Client: The target is an HTH tetR-type domain-containing protein from Actinomycetes: MDQRLARGARTRRRIARHGVDVASLEGLEGLSIGRLATDLRLSKSGVQTLFKTKENLQLAVAEAAREAFTEAVIRPAGTAPPGPPGRVPPGCAR

The starting antibody Fv, with heavy (HC) and light (LC) chains each numbered sequentially, is: VH: EVQLVESGGGLVQPGGSLRLSCAASGYTINLYSTHWVRQAPGKGLEWVARVIKSIDDTSYNQKFKGRFTLSVDNSKNTAYLQMNSLRAEDTAVYYCARALLGWWGQGTLVTVSS VL: DIQMTQSPSSLSASVGDRVTITCRSSQSLLFSDGKNYLHWYQQKPGKAPKLLIYTASKLQSGVPSRFSGSGSGTDFTLTISSLQPEDFATYFCSQYLELPFTFGQGTKVEIK

Modelled complex:
Amino acid sequence: MDQRLARGARTRRRIARHGVDVASLEGLEGLSIGRLATDLRLSKSGVQTLFKTKENLQLAVAEAAREAFTEAVIRPAGTAPPGPPGRVPPGCAR
Amino acid sequence: EVQLVESGGGLVQPGGSLRLSCAASGYTINLYSTHWVRQAPGKGLEWVARVIKSIDDTSYNQKFKGRFTLSVDNSKNTAYLQMNSLRAEDTAVYYCARALLGWWGQGTLVTVSS
Amino acid sequence: DIQMTQSPSSLSASVGDRVTITCRSSQSLLFSDGKNYLHWYQQKPGKAPKLLIYTASKLQSGVPSRFSGSGSGTDFTLTISSLQPEDFATYFCSQYLELPFTFGQGTKVEIK
Repeated sequence: MDQRLARGARTRRRIARHGVDVASLEGLEGLSIGRLATDLRLSKSGVQTLFKTKENLQLAVAEAAREAFTEAVIRPAGTAPPGPPGRVPPGCAR
Repeated sequence: EVQLVESGGGLVQPGGSLRLSCAASGYTINLYSTHWVRQAPGKGLEWVARVIKSIDDTSYNQKFKGRFTLSVDNSKNTAYLQMNSLRAEDTAVYYCARALLGWWGQGTLVTVSS
Repeated sequence: DIQMTQSPSSLSASVGDRVTITCRSSQSLLFSDGKNYLHWYQQKPGKAPKLLIYTASKLQSGVPSRFSGSGSGTDFTLTISSLQPEDFATYFCSQYLELPFTFGQGTKVEIK
């Protein structure tokens, strides 16, 4: 794998995962490329290059949230304690 | 429901050590930032540290001169604050909080006194 | 570090009063995305702080609409439009623009 592409993919994932944390308070509409870059001590232009638009960032964060929810809900099947009854949004079941 | 429960507070002599726990339920602690914030009796709030385990990012308030260490045990869904070389001024209620300090536990009291 | 200063330190008010608390930061909290990175918290005795307002003006879920936040840059205001009995508490502002996050010293709202 091209080292530049792999480094870019790792950085993109790192930003998206941090975006899940920020969005949990401020929502997807509250995400900003500049804010996430500052939080992770990355250049704004570097992050802009990876996502290009706020909409692409929102999609990447939503996908990271779905992957994280799937991992937390699905992977501990069999031995996981019962979760609270309720609310698995259809979009989180991938 | 999202809940954070601190434990491990108590009375300790100056120079001693204590490990605080922040047990999370209703969410996976690895996925979100966990913070520690303290409040001395009758005083304001002071940010201590943050960890974002999923990206291996940990930051500390320099005021504590490396005496405190924050860690996460994903298998127990718990964050820890190891406090060493404790001083009387470290006497406070210690809160853990999630994600930009949006959700807080009930706090655990640490008293440093002879 | 960004210093946060609140005014007043305490106030006395009656149920139904309009209450205004101010917060000043030593540096601008307005980021290049157009948002001000300021929280308002309520804290009752023996309890943890509760988030009321994020990004200076956005109301947290479950917080009554009588609470509002305003201001930009270095000067911010929390307003309670009609004080209720459950609003007697201490209120803190906090910046979350940069680490370490820092807090105002608090404003105690007491019953007159």

Consultant: All structures and binding changes here are computational predictions, unconfirmed by measurement.

Client: Does HC T28R+I55Y+L100F damage the interface? HC T28 touches target A72, HC I55 lies against target R14 and R17, and HC L100 against target V22 and L25.

Consultant: No, predicted binding holds, and the starting design remains our reference. HC R28 keeps its contact, HC Y55 adds target L40 and a hydrogen bond to target H18, and HC F100 trades target L25 for D21. The pose shifts and HC D57 loses its salt bridge to target R41, so gains may offset losses.

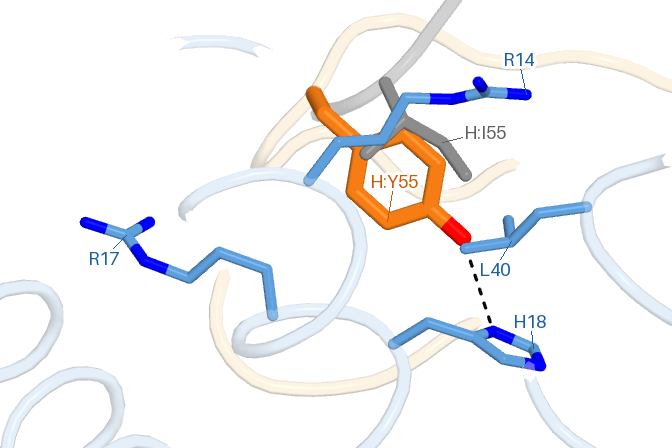
HC I55Y is shown with target R14, R17, H18 and L40, the old side chain gray, the new one orange and target residues blue. Only one of the repeated predictions is pictured each time, with dashes for its possible hydrogen bonds; the text follows the consensus of the predictions, so the two can differ.

Client: With HC Y32R+S33K plus LC D33H, would binding suffer? HC Y32 contacts target V20, D21 and S24, HC S33 hydrogen-bonds to target D21, and LC D33 to target S32.

Consultant: Yes, predicted binding suffers badly, and no reliable pose emerges. Long, charged side chains may not fit around target D21 despite its opposite charge, though no single mutation can be blamed.

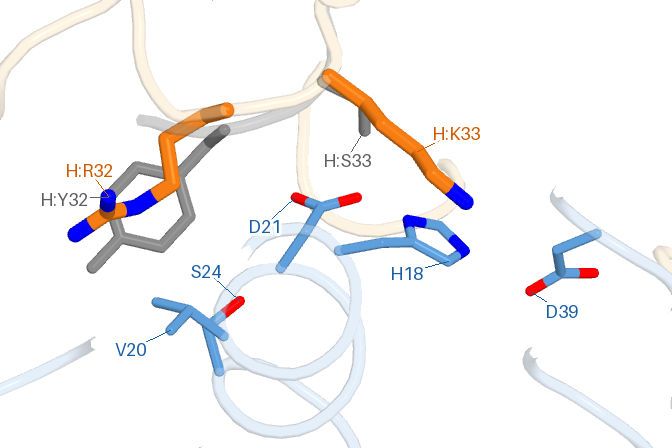
HC Y32R+S33K is overlaid on the reference pose with target H18, V20, D21, S24 and D39.

Client: I'm considering HC L31Y, where the leucine touches target A68. Better or worse?

Consultant: Better; predicted binding improves, making this the reference. The tyrosine keeps that contact and hydrogen-bonds to target E71, while the pose shifts and HC I55 gains a backbone hydrogen bond to target R14. The benefit could come from replacing leucine or resettling the complex as much as from tyrosine's own bond.

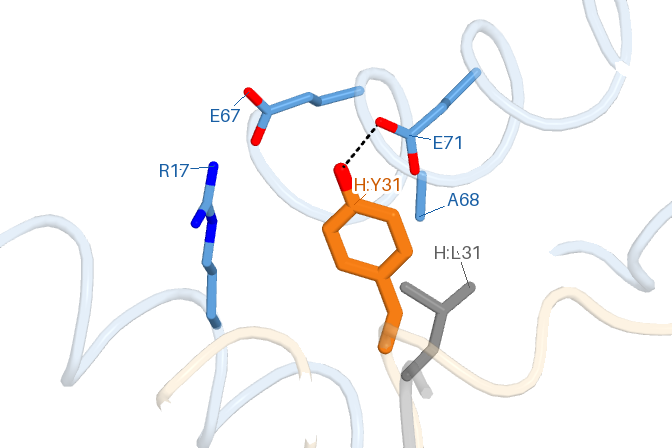
HC L31Y is shown with target R17, E67, A68 and E71.

Client: Does HC I52F harm the interface? The isoleucine only grazes target H18 and D21.

Consultant: No, it is predicted to benefit binding and joins the reference. The ring rests against both residues, probably filling the space better than beta-branched isoleucine. Nearby, HC A99 replaces HC Y32 against target D21, and HC S54 trades its backbone hydrogen bond to target R17 for packing.

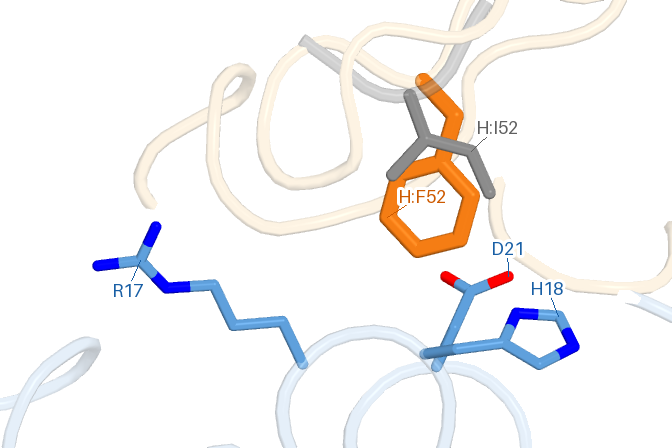
HC I52F is shown with target R17, H18 and D21.

Client: Would binding suffer with HC S54A+A99S plus LC L97Y? HC S54 touches target R17, HC A99 touches target D21, and LC L97 has a backbone hydrogen bond to target R35.

Consultant: No, modelled binding actually improves, and all three enter the reference. Those contacts persist, HC S99 adds hydrogen bonds to target D21 and S24, and HC R98 also bonds to target S24. A small hydroxyl plausibly suits this polar spot, but its contribution isn't isolated.

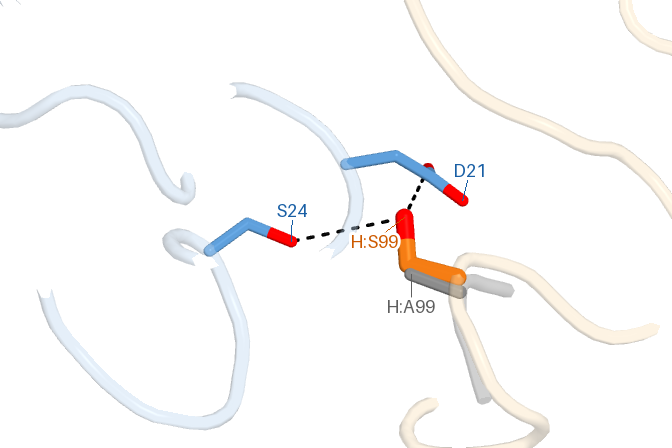
HC A99S is shown with target D21 and S24.

Client: Is LC Y54M better or worse? This framework tyrosine leans on target E26.

Consultant: Neither; predicted binding is about the same, so the reference stays. Methionine touches target L25 and E26, suggesting the ring is dispensable. LC K58 gains a salt bridge to target E29, while HC D57 loses its bridge to target R41.

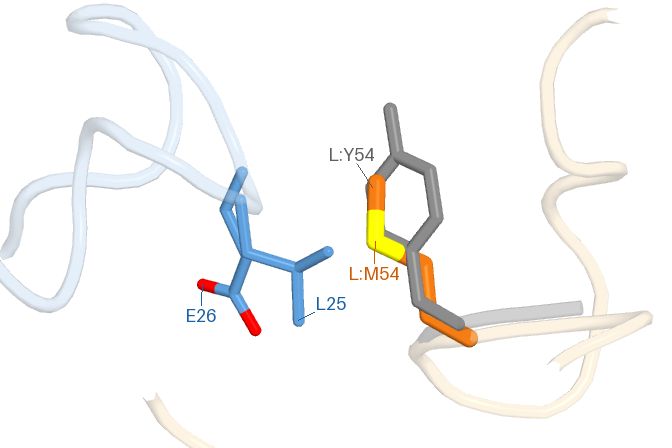
LC Y54M is shown with target L25 and E26.

Client: Does HC A54E+L100N plus LC F31S damage the interface? HC A54 meets target R17, HC L100 meets target V22 and L25, and LC F31 covers target G34, R35 and T38.

Consultant: Yes, binding is expected to fall sharply, with no dependable pose. Swapping leucine and phenylalanine for polar residues probably strips away nonpolar packing, although the glutamate may contribute too.

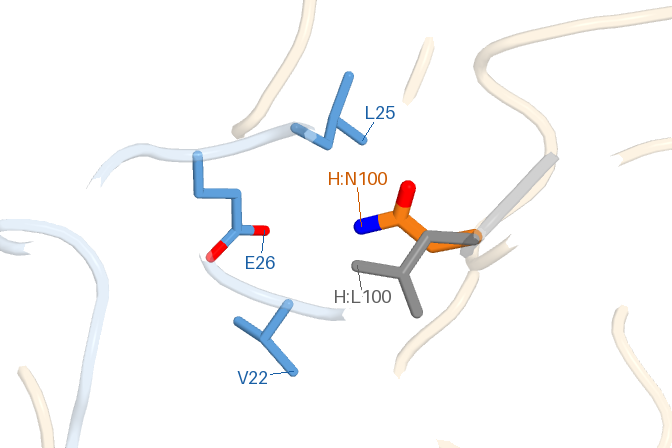
HC L100N is overlaid on the reference pose with target V22, L25 and E26.

Client: If HC G26A+Y31E+L100R were made, would binding suffer? HC G26 has no stable contact, HC Y31 now touches target E67, A68 and E71, and HC L100 sits against target V22 and L25.

Consultant: Yes, severely in the prediction, which leaves the pose uncertain. Glutamate would face acidic target residues, and arginine would bring charge onto a hydrophobic patch. Either could explain it, but the mutations aren't separated.

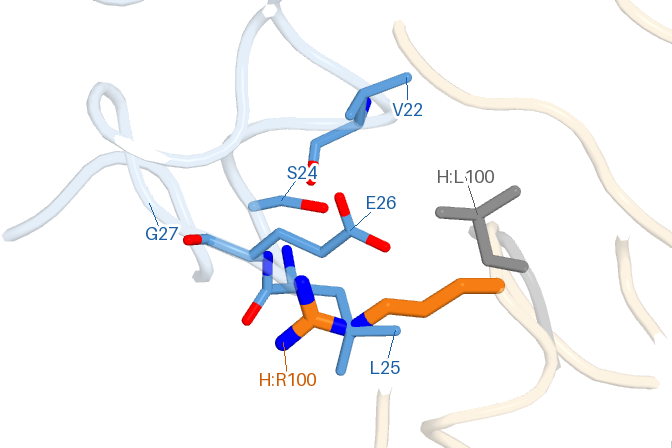
HC L100R is overlaid on the reference pose with target V22, S24, L25, E26 and G27.

Client: Would LC F31H bind better or worse? The phenylalanine lies across target G34, R35 and T38.

Consultant: About the same by prediction, so the reference stands. Histidine still covers target G34 and R35 and hydrogen-bonds to target T38, so another flat ring seems adequate. Elsewhere, HC A54 gains a backbone bond to target R17, while polar links to target R41, A72 and R75 disappear.

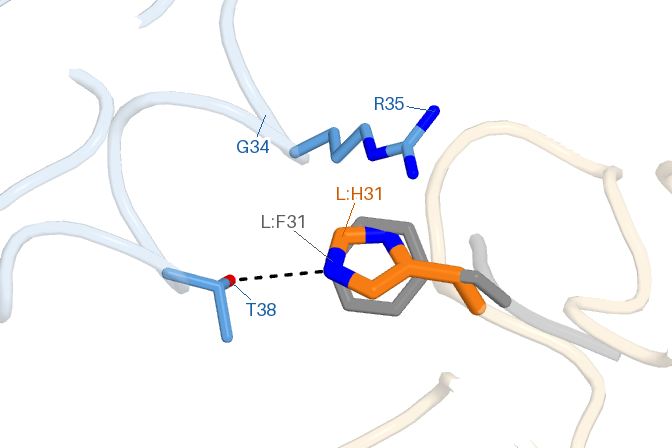
LC F31H is shown with target G34, R35 and T38.

Client: Does LC Y96D hurt the interface? The tyrosine hydrogen-bonds to target E26 and has a backbone bond to target R35.

Consultant: Yes, computed binding is far worse, with no trustworthy pose. Aspartate likely removes the hydrogen-bond donor for target E26 and puts a repelling charge nearby.

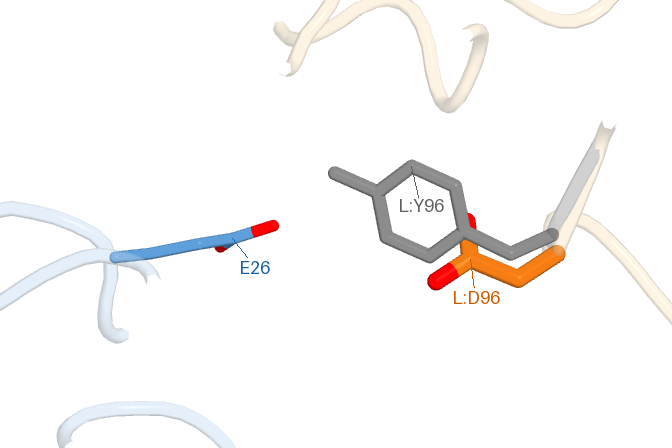
LC Y96D is overlaid on the reference pose with target E26.

Client: Would binding suffer with HC Y31M? The tyrosine hydrogen-bonds to target E67 and touches target A68 and E71.

Consultant: No, it is predicted to hold steady, and the reference keeps tyrosine. Methionine contacts target R17 and A68, which suggests the bond to the glutamate is not essential.

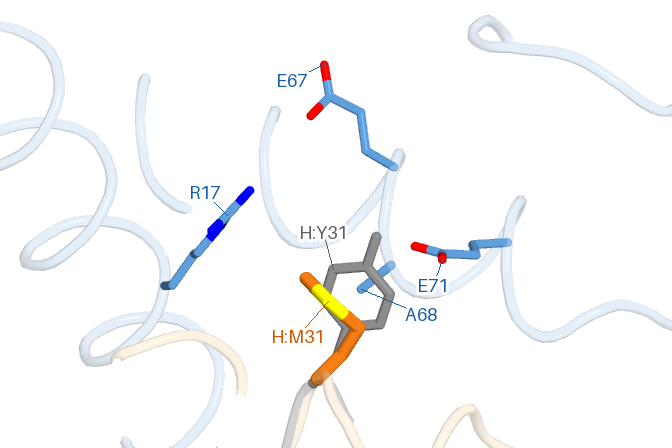
HC Y31M is shown with target R17, E67, A68 and E71.

Client: I'm weighing LC Y97D, where the tyrosine has a backbone hydrogen bond to target R35. Better or worse?

Consultant: Neither in the model, so the reference is unchanged. Aspartate keeps that bond and adds a salt bridge to target R35. However, LC Y96 loses its backbone bond to that arginine and HC Y31 its packing against target E67, perhaps cancelling the gain.

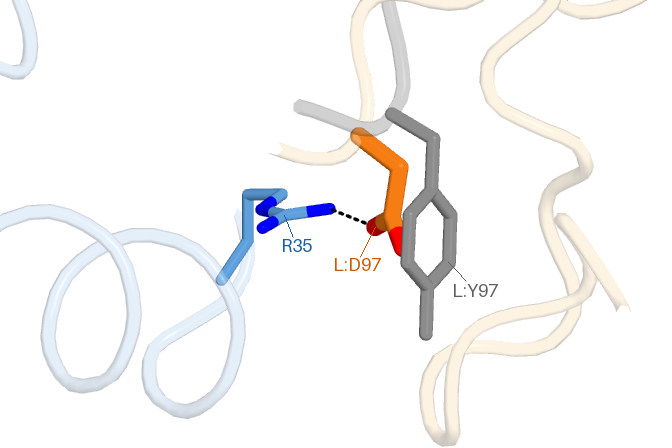
LC Y97D is shown with target R35.

Client: Does LC T55H damage the interface? The threonine hardly reaches target E26.

Consultant: No, binding is expected to hold, and the reference stays. Histidine hydrogen-bonds to target E26, but LC K35 loses its salt bridge there, so the glutamate seems merely to swap partners. Links to target R41 and R75 also go.

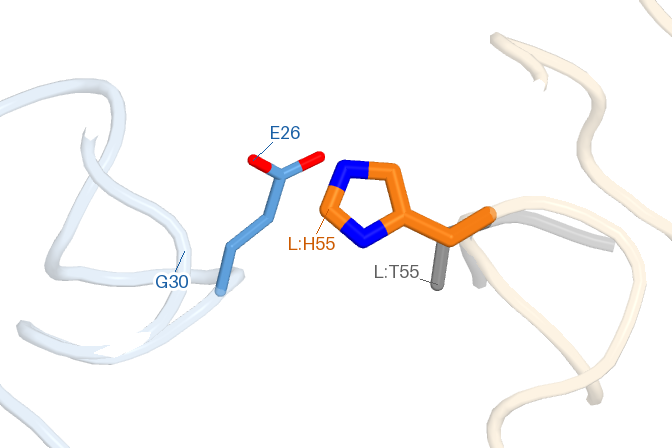
LC T55H is shown with target E26 and G30.

Client: If HC Y31S replaced the tyrosine lying against target E67, A68 and E71, would binding suffer?

Consultant: No, predicted binding holds steady, leaving the reference as it is. Serine touches only target A68. Since both serine and methionine suffice in this background, tyrosine's contacts don't by themselves explain its earlier advantage over leucine.

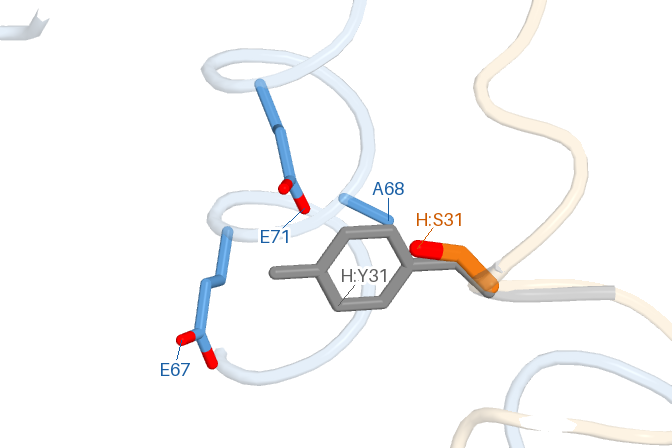
HC Y31S is shown with target E67, A68 and E71.

Client: Is HC F52L better or worse? The phenylalanine rests on target H18 and D21.

Consultant: Neither; predicted binding is similar, and the reference keeps phenylalanine. Leucine retains only target H18, while HC Y31 gains a hydrogen bond to target E71. Hydrophobic shape may matter more here than aromaticity.

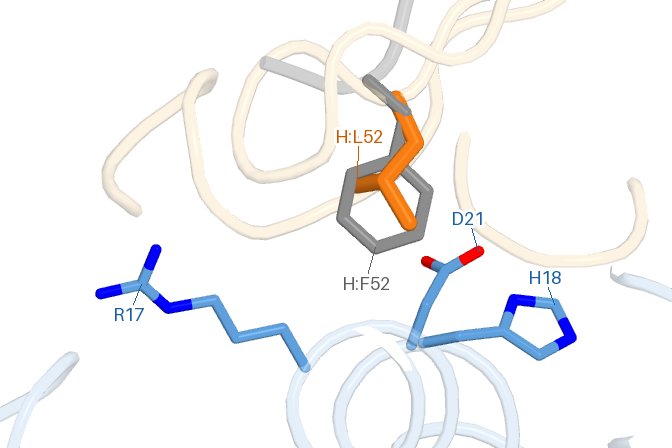
HC F52L is shown with target R17, H18 and D21.

Client: Which design is best overall?

Consultant: HC L31Y+I52F+S54A+A99S plus LC L97Y, predicted to bind far better than the start, with a confidently modelled interface: VH: EVQLVESGGGLVQPGGSLRLSCAASGYTINYYSTHWVRQAPGKGLEWVARVFKAIDDTSYNQKFKGRFTLSVDNSKNTAYLQMNSLRAEDTAVYYCARSLLGWWGQGTLVTVSS VL: DIQMTQSPSSLSASVGDRVTITCRSSQSLLFSDGKNYLHWYQQKPGKAPKLLIYTASKLQSGVPSRFSGSGSGTDFTLTISSLQPEDFATYFCSQYYELPFTFGQGTKVEIK

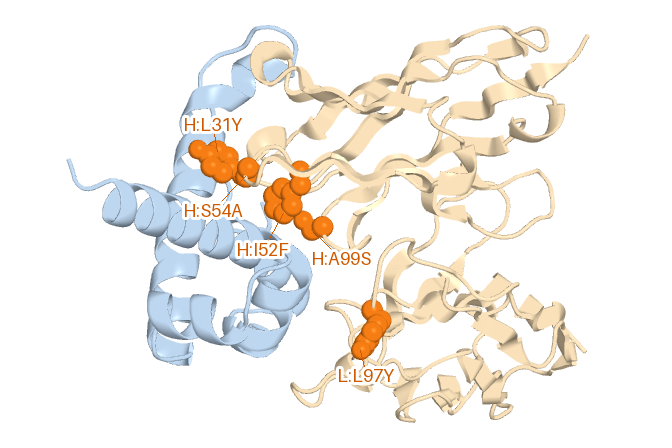
The final complex shows the target in pale blue, the binder in pale orange and side chains changed from the start as orange spheres.

Client: What does this target want from a binder?

Consultant: The predictions favor small hydrogen-bonding residues, HC S33 and S99, at target D21, with phenylalanine or leucine at HC 52 against target H18. They favor hydrophobic cover from HC Y32, L100 and W103 over target V20, V22 and L25. Target E26 pairs with LC K35 and LC Y96, the position with the clearest single-mutation loss. A flat ring at LC 31 covers target G34 and R35, and acidic HC D57 meets target R14 and R41. HC 31 accepts tyrosine, methionine or serine.

They argue against aspartate at LC 96. Less certainly, because those mutations come in combinations, they disfavor long basic residues at HC 32 and 33, polar or charged ones at HC 100, glutamate at HC 31 and serine at LC 31. A new hydrogen bond or salt bridge brings little predicted benefit when others are lost in exchange.